Side-chain preferences of a nanobody designed against a bacterial antibiotic biosynthesis monooxygenase

The target is a bacterial antibiotic biosynthesis monooxygenase, or possibly one domain of it, with the sequence: MIWRRRKEMVAVVAKIRVQEGKMEEALKSMRAFLPHVAQEEGTLLYTVNRDPSDPNLMVVIERYRDHAAFQAHASSPQMAEFFGKAQSFIAAPPELMLLEEIASA

The starting binder is a nanobody of 122 residues: QVQLQESGGGLVQAGGSLRLSCAKSGRNLINLVTGWFRQAPGKEREFVAAINWEGDGTNYADSVKGRFTILRDKGMNTAYLQMNSLEPEDTAVYYCAAIAFDTSKRTLELFWGQGTQVTVSS

Backbone model:
């Protein structure tokens, strides 16, 4: 049995609480990061969303080909630089749900 | 809590080498990335290098590529920045940074060291 193989697709939901009055700064920083994400081969979906009912909540919905693809995203210099800069506009450490995709349409 | 302690900074002549160390201690979190940033006087903190926890993924800023090497020692929870062919423009305070996931809080955490000065004289 080799259940440690990393072939399952990975879904991530990231909840980013933004400091009052800083959503525009957060969006600008995210938009500067997105061109790099678009070049990542194993990143299948990366959407940046706002909650209309909570103006300081940004939600990123992500899909990766496998666990290795997620780790490549997390170790990129652009990800490290983005998250380092994000300390100026986030109100709390981002909350992540790392999920295995069980089924899809 | 996670604590990062840099060491290995100092004064070196142009063309010389230094090796910075970053020792990680404190609570066990799921390590994702360890990296180095630097800040010269009057400039913004800039990315230098990063290595993923598995050690098989590294990335470098263009300005240091080919001269700096980031390495990790899993057994000692330590990352290193080998800096060769140093130039006066490399003069800065160098900060270790770590990105880790806290499984109990389900949060992505970033930790900084206090910084170590590197001065490259011509």
């Amino acid at each position: 049995m080799i259940w440690r193989r990393r072939k399952e697709m990975v879904a991530v939901v990231a909840k980013i609480r933004v400091q009052e009055g800083k959503m525009e700064e957060a969006l600008k920083s995210m938009r500067a990061f997105l061109p790099h994400v678009a070049q990542e081969e194993g990143t299948l979906l990366y959407t940046v969303n706002r909650d209309p009912s909570d103006p300081n909540l940004m939600v990123v919905i992500e899909r990766y080909r496998d666990h290795a693809a997620f780790q490549a995203h997390a170790s990129s210099p652009q990800m490290a630089e983005f998250f380092g800069k994000a300390q100026s506009f986030i109100a709390a450490p981002p909350e992540l749900m790392l999920l295995e995709e069980i089924a899809s349409a | 809590q996670v604590q990062l302690q840099e060491s290995g900074g100092g004064l070196v002549q142009a063309g010389g080498s230094l090796r910075l160390s970053c020792a990680k201690s404190g609570r066990n979190l799921i390590n994702l990335v360890t990296g180095w940033f630097r800040q010269a006087p009057g400039k913004e903190r800039e990315f230098v290098a990063a290595i993923n926890w598995e050690g098989d993924g590294t990335n470098y800023a263009d300005s240091v590529k080919g001269r700096f090497t980031i390495l990790r020692d899993k057994g000692m929870n330590t990352a290193y920045l080998q800096m060769n062919s140093l130039e006066p423009e490399d003069t800065a305070v160098y900060y270790c940074a770590a990105i880790a996931f806290d499984t109990s809080k389900r949060t992505l955490e970033l930790f900084w060291g206090q910084g170590t000065q590197v001065t490259v004289s011509s």

The site has two parts on the target: a largely helical stretch from Ala74 to Gln87, and a loop running into a strand from Pro93 to Leu96. In the starting design, the binder's CDR1, CDR2 and framework residues Phe37 and Phe47 lie against the helical stretch. Its CDR3 covers the target's Phe83 and follows the loop and strand, forming backbone hydrogen bonds with Pro94 and Leu96. Residues are numbered sequentially along each chain, without an antibody numbering scheme. Every structure and binding outcome here is computed, and none has been measured.

(1) The predicted verdict on F101V is that binding is much worsened. Phe101, in CDR3, rests against the target's Leu96, whereas valine makes no lasting contact, and the binder's Val33 also leaves the target's Ser75. Valine is hydrophobic too, but probably too short to reach the strand.

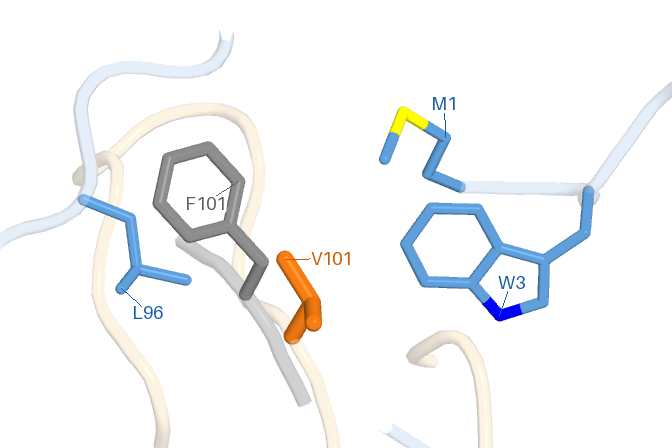
F101V is shown with the old side chain in gray, the new one in orange, and target residues Met1, Trp3 and Leu96 in blue. Dashes in these pictures mark polar contacts in a single prediction; the discussion ignores those that don't recur across predictions.

(2) The next mutant, R106Q, is predicted to enhance binding, and it becomes the best design so far. This CDR3 position forms a backbone hydrogen bond with the target's Leu96 before and after the swap. Glutamine is shorter than arginine and carries no charge, but the unchanged contact does not explain the gain.

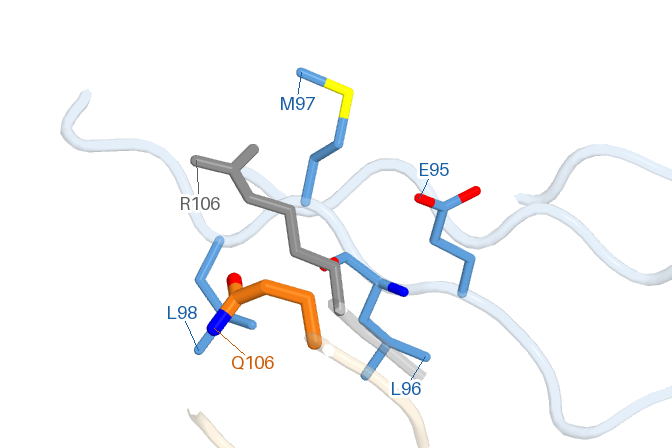
R106Q is shown beside target residues Glu95, Leu96, Met97 and Leu98.

(3) Against the target, the A50V+N52Y form is predicted to perform far worse than the best design so far. In that design, Ala50 and Asn52 of CDR2 both lie against the target's Pro77, while the mutant cannot be placed with confidence. Enlarging these side chains may crowd the rigid proline ring, though their separate effects cannot be told apart here.

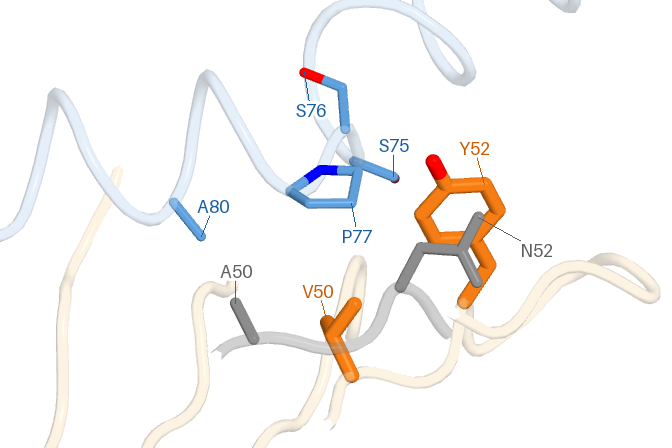
A50V+N52Y is shown beside target residues Ser75, Ser76, Pro77 and Ala80.

(4) With T107M in place, the binder is predicted to underperform the best design so far by a wide margin. Thr107, in CDR3, touches the target's Pro93 and Glu95. Methionine keeps only Pro93, and the binder's Glu109 loses its own contact with that proline. A longer side chain seems to disturb the way the binder sits along the strand.

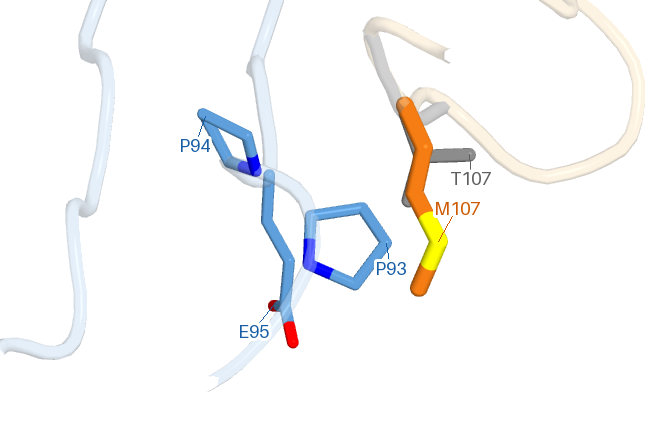
T107M is shown beside target residues Pro93, Pro94 and Glu95.

(5) The computed outcome of L108A is a large loss of binding. Leu108, in CDR3, links the two parts of the target site, laying its side chain on Phe83 while its backbone hydrogen-bonds to Pro94. The alanine mutant has no reliable pose. Alanine retains the same backbone groups, so the likely cause is the loss of hydrophobic cover over the target's aromatic ring.

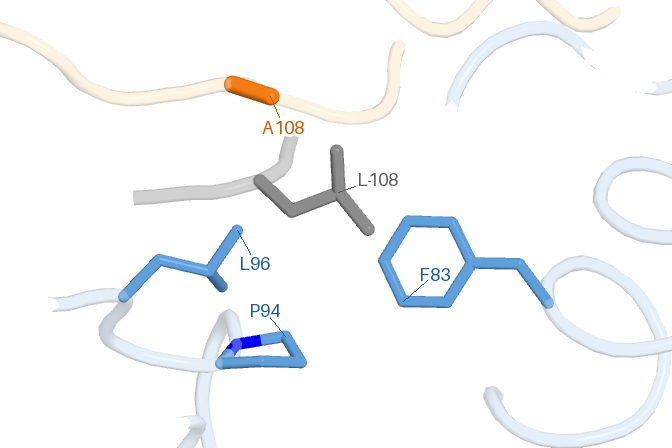
L108A, laid onto the earlier design's pose, is shown beside target residues Phe83, Pro94 and Leu96.

(6) For A50M, the modelled verdict is much weaker binding. Ala50 sits against the target's Pro77, but methionine meets Ser75 instead, and the binder's Asn52 comes away from Pro77 as well. The space beside the proline appears to suit a methyl group, with anything larger displacing CDR2.

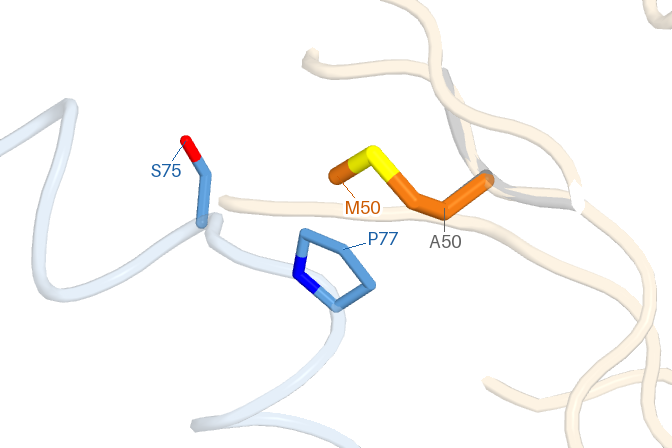
A50M is shown beside target residues Ser75 and Pro77, with the old binder laid onto the new pose.

(7) Turning to F101R, the prediction is that it sharply reduces binding. The ring that covers the target's Leu96 gives way to a flexible, charged side chain, and no dependable complex emerges. Arginine has the length that valine lacks, so the position probably needs a broad nonpolar face as well as reach.

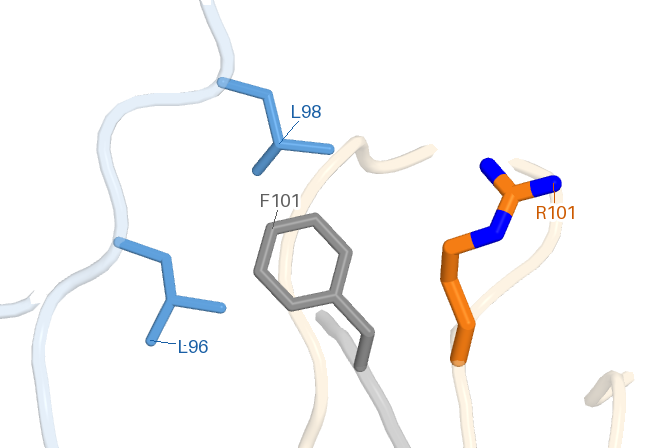
F101R, laid onto the earlier design's pose, is shown beside target residues Leu96 and Leu98.

(8) The T107Y form is expected to perform far worse than the best design so far. Where threonine touches the target's Pro93 and Glu95, tyrosine lies against Met97. The binder's Leu108 loses its backbone hydrogen bond to Pro94, its Glu109 leaves Pro93, and its Leu32 leaves Ser75. The bulky ring apparently shifts CDR3 along the strand, with effects that extend to CDR1.

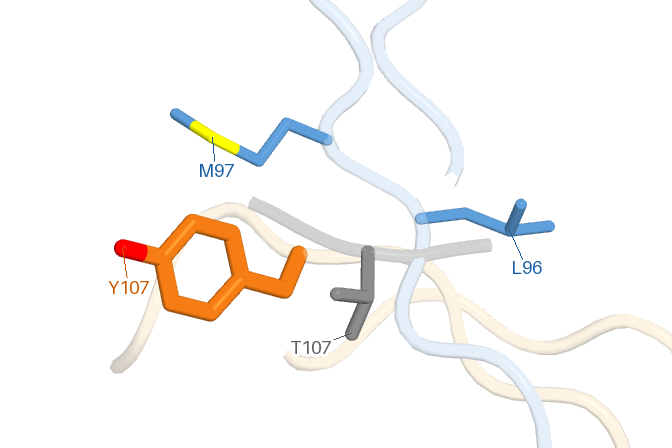
T107Y is shown beside target residues Leu96 and Met97, with the old binder laid onto the new pose.

(9) With V33Y in place, the binder is predicted to underperform the best design so far. Tyrosine at this CDR1 position touches the target's Ser75 and Ala80, just as valine does. However, the binder's Leu32 loses Ser75 and its Asn52 loses Pro77, which suggests that the larger ring holds neighbouring residues off the surface.

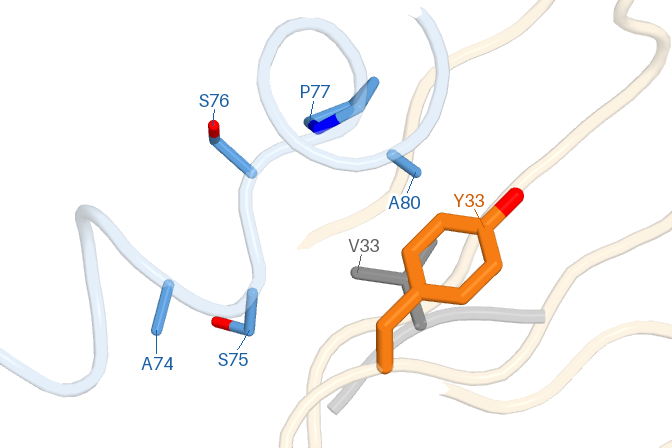
V33Y is shown beside target residues Ala74, Ser75, Ser76, Pro77 and Ala80.

(10) The predicted outcome of L110Y is a large loss of binding. Leu110, in CDR3, nestles against Phe83 and Gln87, which lie about a helical turn apart on the target. With tyrosine, the binder's placement is uncertain. A rigid ring with a polar tip may fit poorly where an aliphatic side chain can settle.

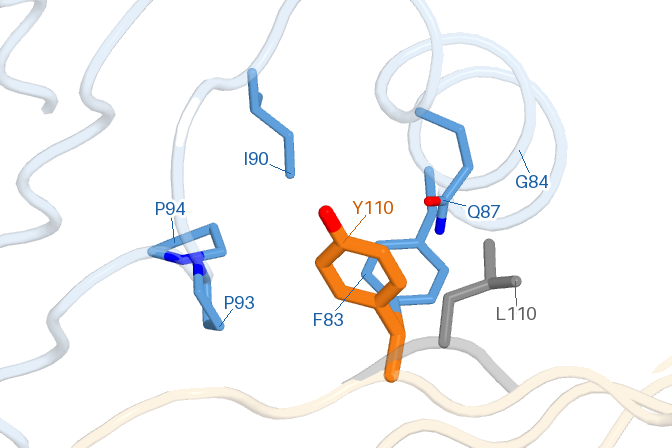
L110Y is shown beside target residues Phe83, Gly84, Gln87, Ile90, Pro93 and Pro94.

(11) The computed verdict on L110G is that binding is greatly worsened. Glycine removes the side chain that meets the target's Phe83 and Gln87 and makes the backbone more flexible, and the pose is again unreliable. Read with the tyrosine mutant, this points to a need for a medium-sized hydrophobic residue.

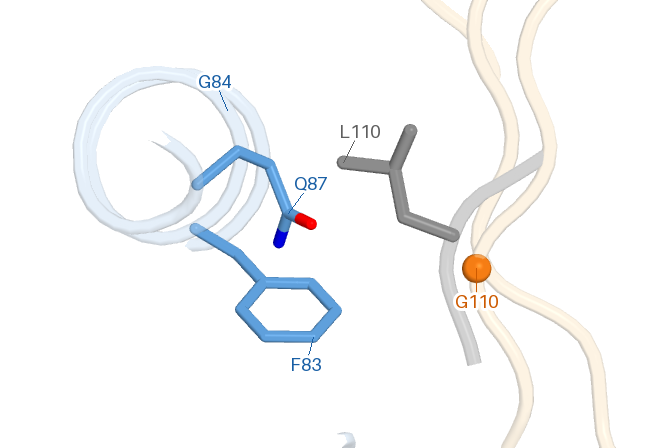
L110G, laid onto the earlier design's pose, is shown beside target residues Phe83, Gly84 and Gln87.

(12) The T107W swap is predicted to reduce binding severely. Tryptophan keeps threonine's contacts with the target's Pro93 and Glu95, but in CDR1, Leu32 parts from the target's Ser75 and Val33 from its Ala80. As with methionine and tyrosine, extra bulk here seems to cost contacts elsewhere, even when the local ones survive.

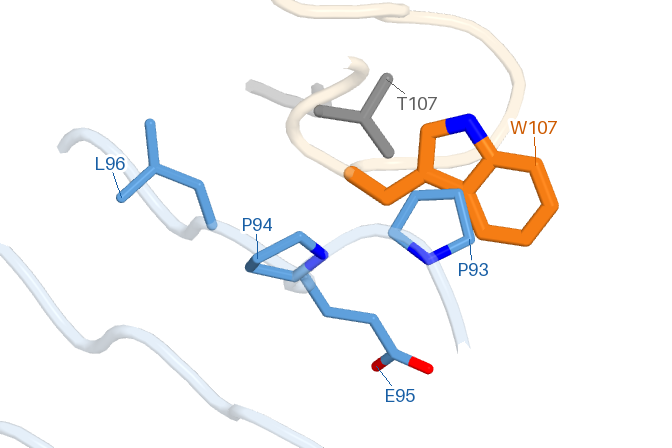
T107W is shown beside target residues Pro93, Pro94, Glu95 and Leu96.

(13) Against the target, the L32I form is predicted to do far worse than the best design so far. Leu32, in CDR1, lies on the target's Ala74 and Ser75, and the isoleucine mutant yields no trustworthy pose. The two residues are isomers, so shape is the likely cause: branching next to the backbone may alter the loop or shorten its reach.

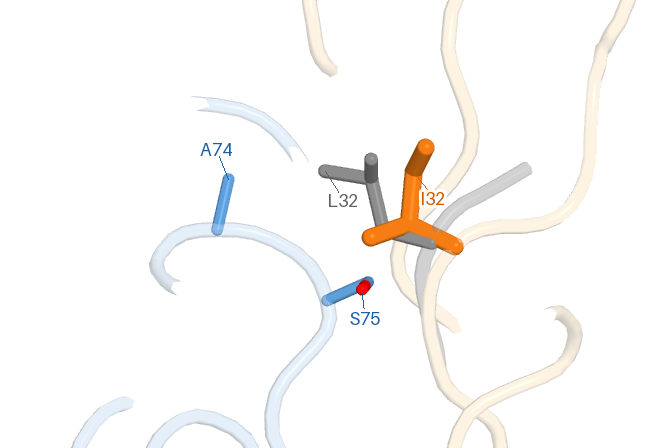
L32I, laid onto the earlier design's pose, is shown beside target residues Ala74 and Ser75.

(14) With N52Y alone in place, the binder is predicted to fall far short of the best design so far. Asn52 touches the target's Pro77, whereas the tyrosine mutant cannot be positioned reliably. This swap is therefore damaging even without A50V, perhaps because this part of CDR2 favors a small polar side chain.

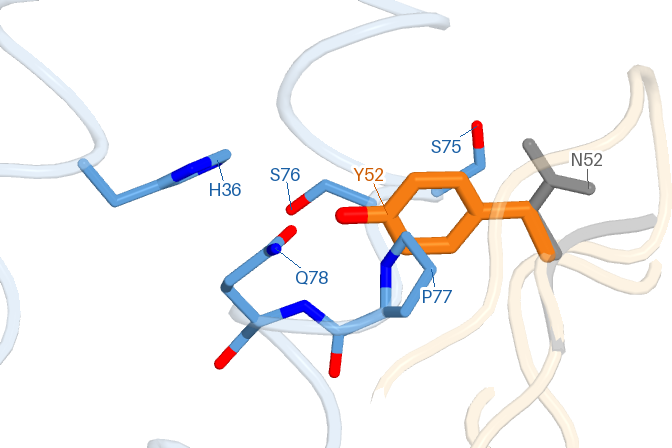
N52Y, laid onto the earlier design's pose, is shown beside target residues His36, Ser75, Ser76, Pro77 and Gln78.

(15) The modelled outcome of N52V+T107Y is a large loss of binding. The swaps replace binder residues that touch the target's Pro77 on one side of the site and its Pro93 and Glu95 on the other, and no convincing complex results. Since T107Y is already very unfavorable alone, little can be inferred about valine at position 52.

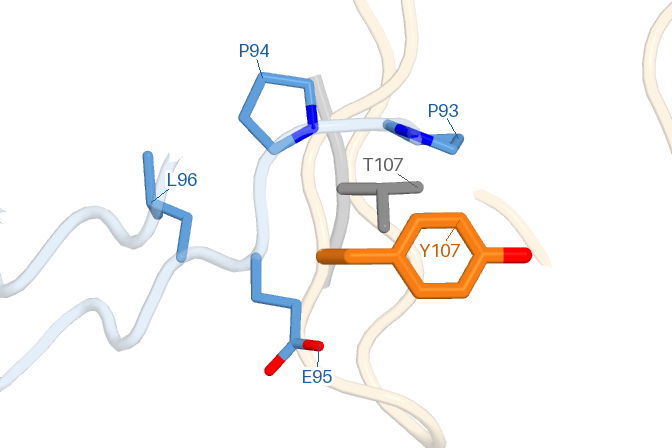
The T107Y swap of this mutant is shown beside target residues Pro93, Pro94, Glu95 and Leu96.

(16) For V33H+I99L, the predicted verdict is much poorer binding. Val33 meets the target's Ser75 and Ala80, and Ile99 of CDR3 meets its Ala80 and Phe83, but the mutant's pose is uncertain. Replacing β-branched residues with a polar ring and a differently shaped isomer may spoil the fit around the small alanine, although neither swap can be singled out.

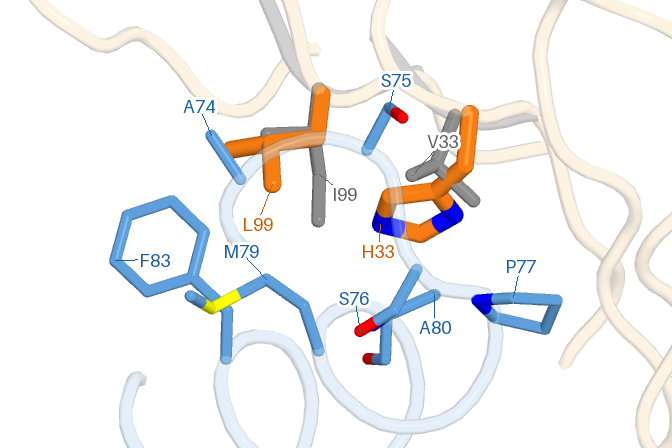
V33H+I99L, laid onto the earlier design's pose, is shown beside target residues including Ser75, Ala80 and Phe83.

(17) The L110I swap is predicted to enhance binding, and it joins R106Q in the best design so far. Isoleucine touches the target's Phe83 and Gln87, as leucine does, so the contacts alone do not account for the gain. It preserves the size and hydrophobicity that the position seems to need, and its branching may fit the helix more closely or steady CDR3.

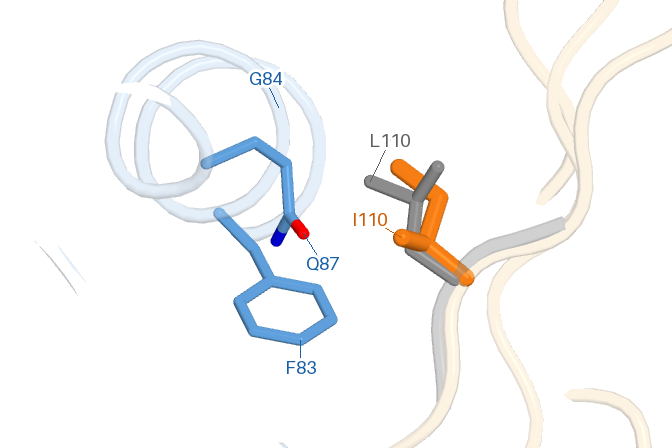
L110I is shown beside target residues Phe83, Gly84 and Gln87.

(18) The G57D+L108M form is predicted to perform better than the best design so far, and both swaps are carried forward. In CDR2, Gly57 only grazes the target's Pro77, while aspartate lies against it. In CDR3, methionine keeps leucine's contact with the target's Phe83 and the backbone hydrogen bond to Pro94, and it also reaches Met79 and Leu96. Its flexible chain plausibly fills the hydrophobic space between helix and strand, but the gain can be credited only to the pair.

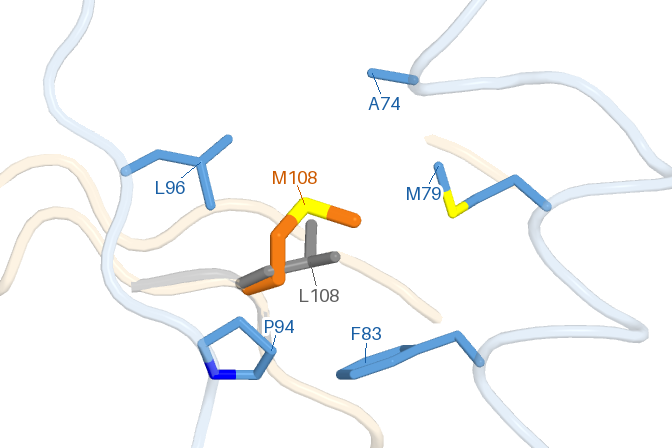
The L108M swap of this mutant is shown beside target residues Ala74, Met79, Phe83, Pro94 and Leu96.

(19) With T107G+I110M in place, the binder is predicted to underperform the best design so far. Thr107 lies along the target's Pro93, Pro94 and Glu95, whereas glycine only brushes Pro94 and Leu96. Met110 keeps isoleucine's contacts with the target's Phe83 and Gln87 and adds Gly84. Elsewhere, the binder's Val33 gains Ser75, its Phe101 gains Phe70, and its Asn59 hydrogen-bonds to the backbone of Pro77. Yet its Leu32 leaves Ala74 and Ser75, and its Met108 loses the backbone hydrogen bond to Pro94. These losses may outweigh the gains, though neither swap is tested alone.

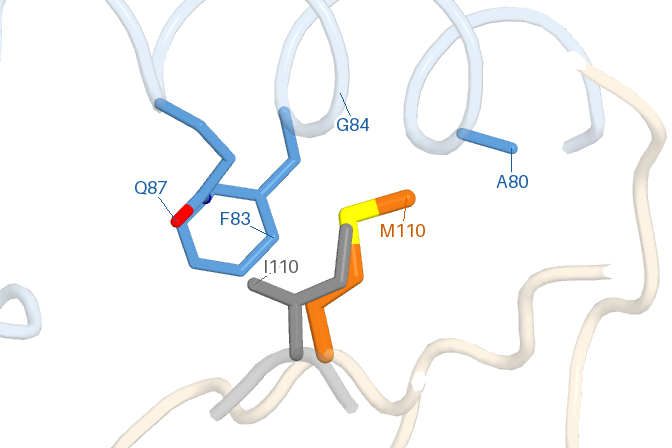
The I110M swap of this mutant is shown beside target residues Ala80, Phe83, Gly84 and Gln87.

The best design overall carries G57D+R106Q+L108M+L110I. It is predicted to bind far better than the starting design, through a confidently modelled interface, and its sequence is: QVQLQESGGGLVQAGGSLRLSCAKSGRNLINLVTGWFRQAPGKEREFVAAINWEGDDTNYADSVKGRFTILRDKGMNTAYLQMNSLEPEDTAVYYCAAIAFDTSKQTMEIFWGQGTQVTVSS

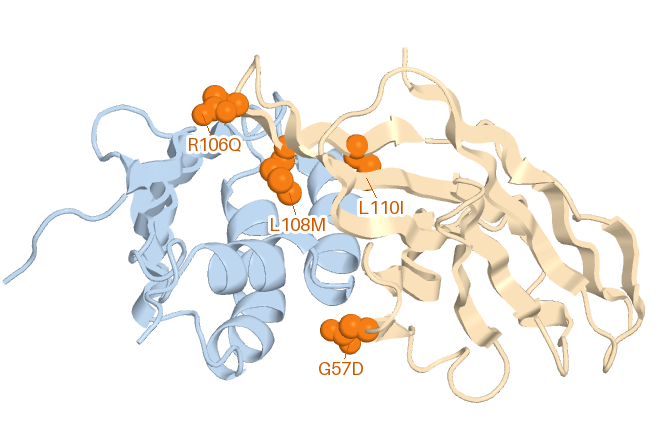
The whole final complex is shown with the target in pale blue, the binder in pale orange, and the side chains that differ from the start as orange spheres.

The predictions favor a binder that covers the target's Phe83 and Leu96 with well-fitted hydrophobic side chains. In CDR3, this means phenylalanine at 101, a long nonpolar residue at 108, and a medium-sized aliphatic one at 110, where isoleucine is preferred to leucine. Ile99 completes the cover over Phe83. Along the target's loop and strand, the favored arrangement keeps the backbone hydrogen bonds from binder positions 106 and 108, with glutamine rather than arginine at 106 and a compact threonine at 107.

On the helical stretch, the predictions favor keeping the binder's Leu32, Val33, Ala50 and Asn52, although Asn52 no longer makes a clear contact in the final model. Asp57 lies on the target's Pro77, but is supported only in combination with Met108. The binder's Asn59 hydrogen-bonds to the target's Glu81, and its framework residues Phe37, Phe47 and Trp112 rest on Glu81 or Gly84; none of these binder positions is varied here.

The swaps to avoid, by the same predictions, are those that add bulk at binder positions 33, 50, 52 or 107, cut back the side chain at 101, 108 or 110, or place arginine at 101, tyrosine at 110 or isoleucine at 32. The target appears to favor modest changes of shape that keep the binder seated on helix and strand together.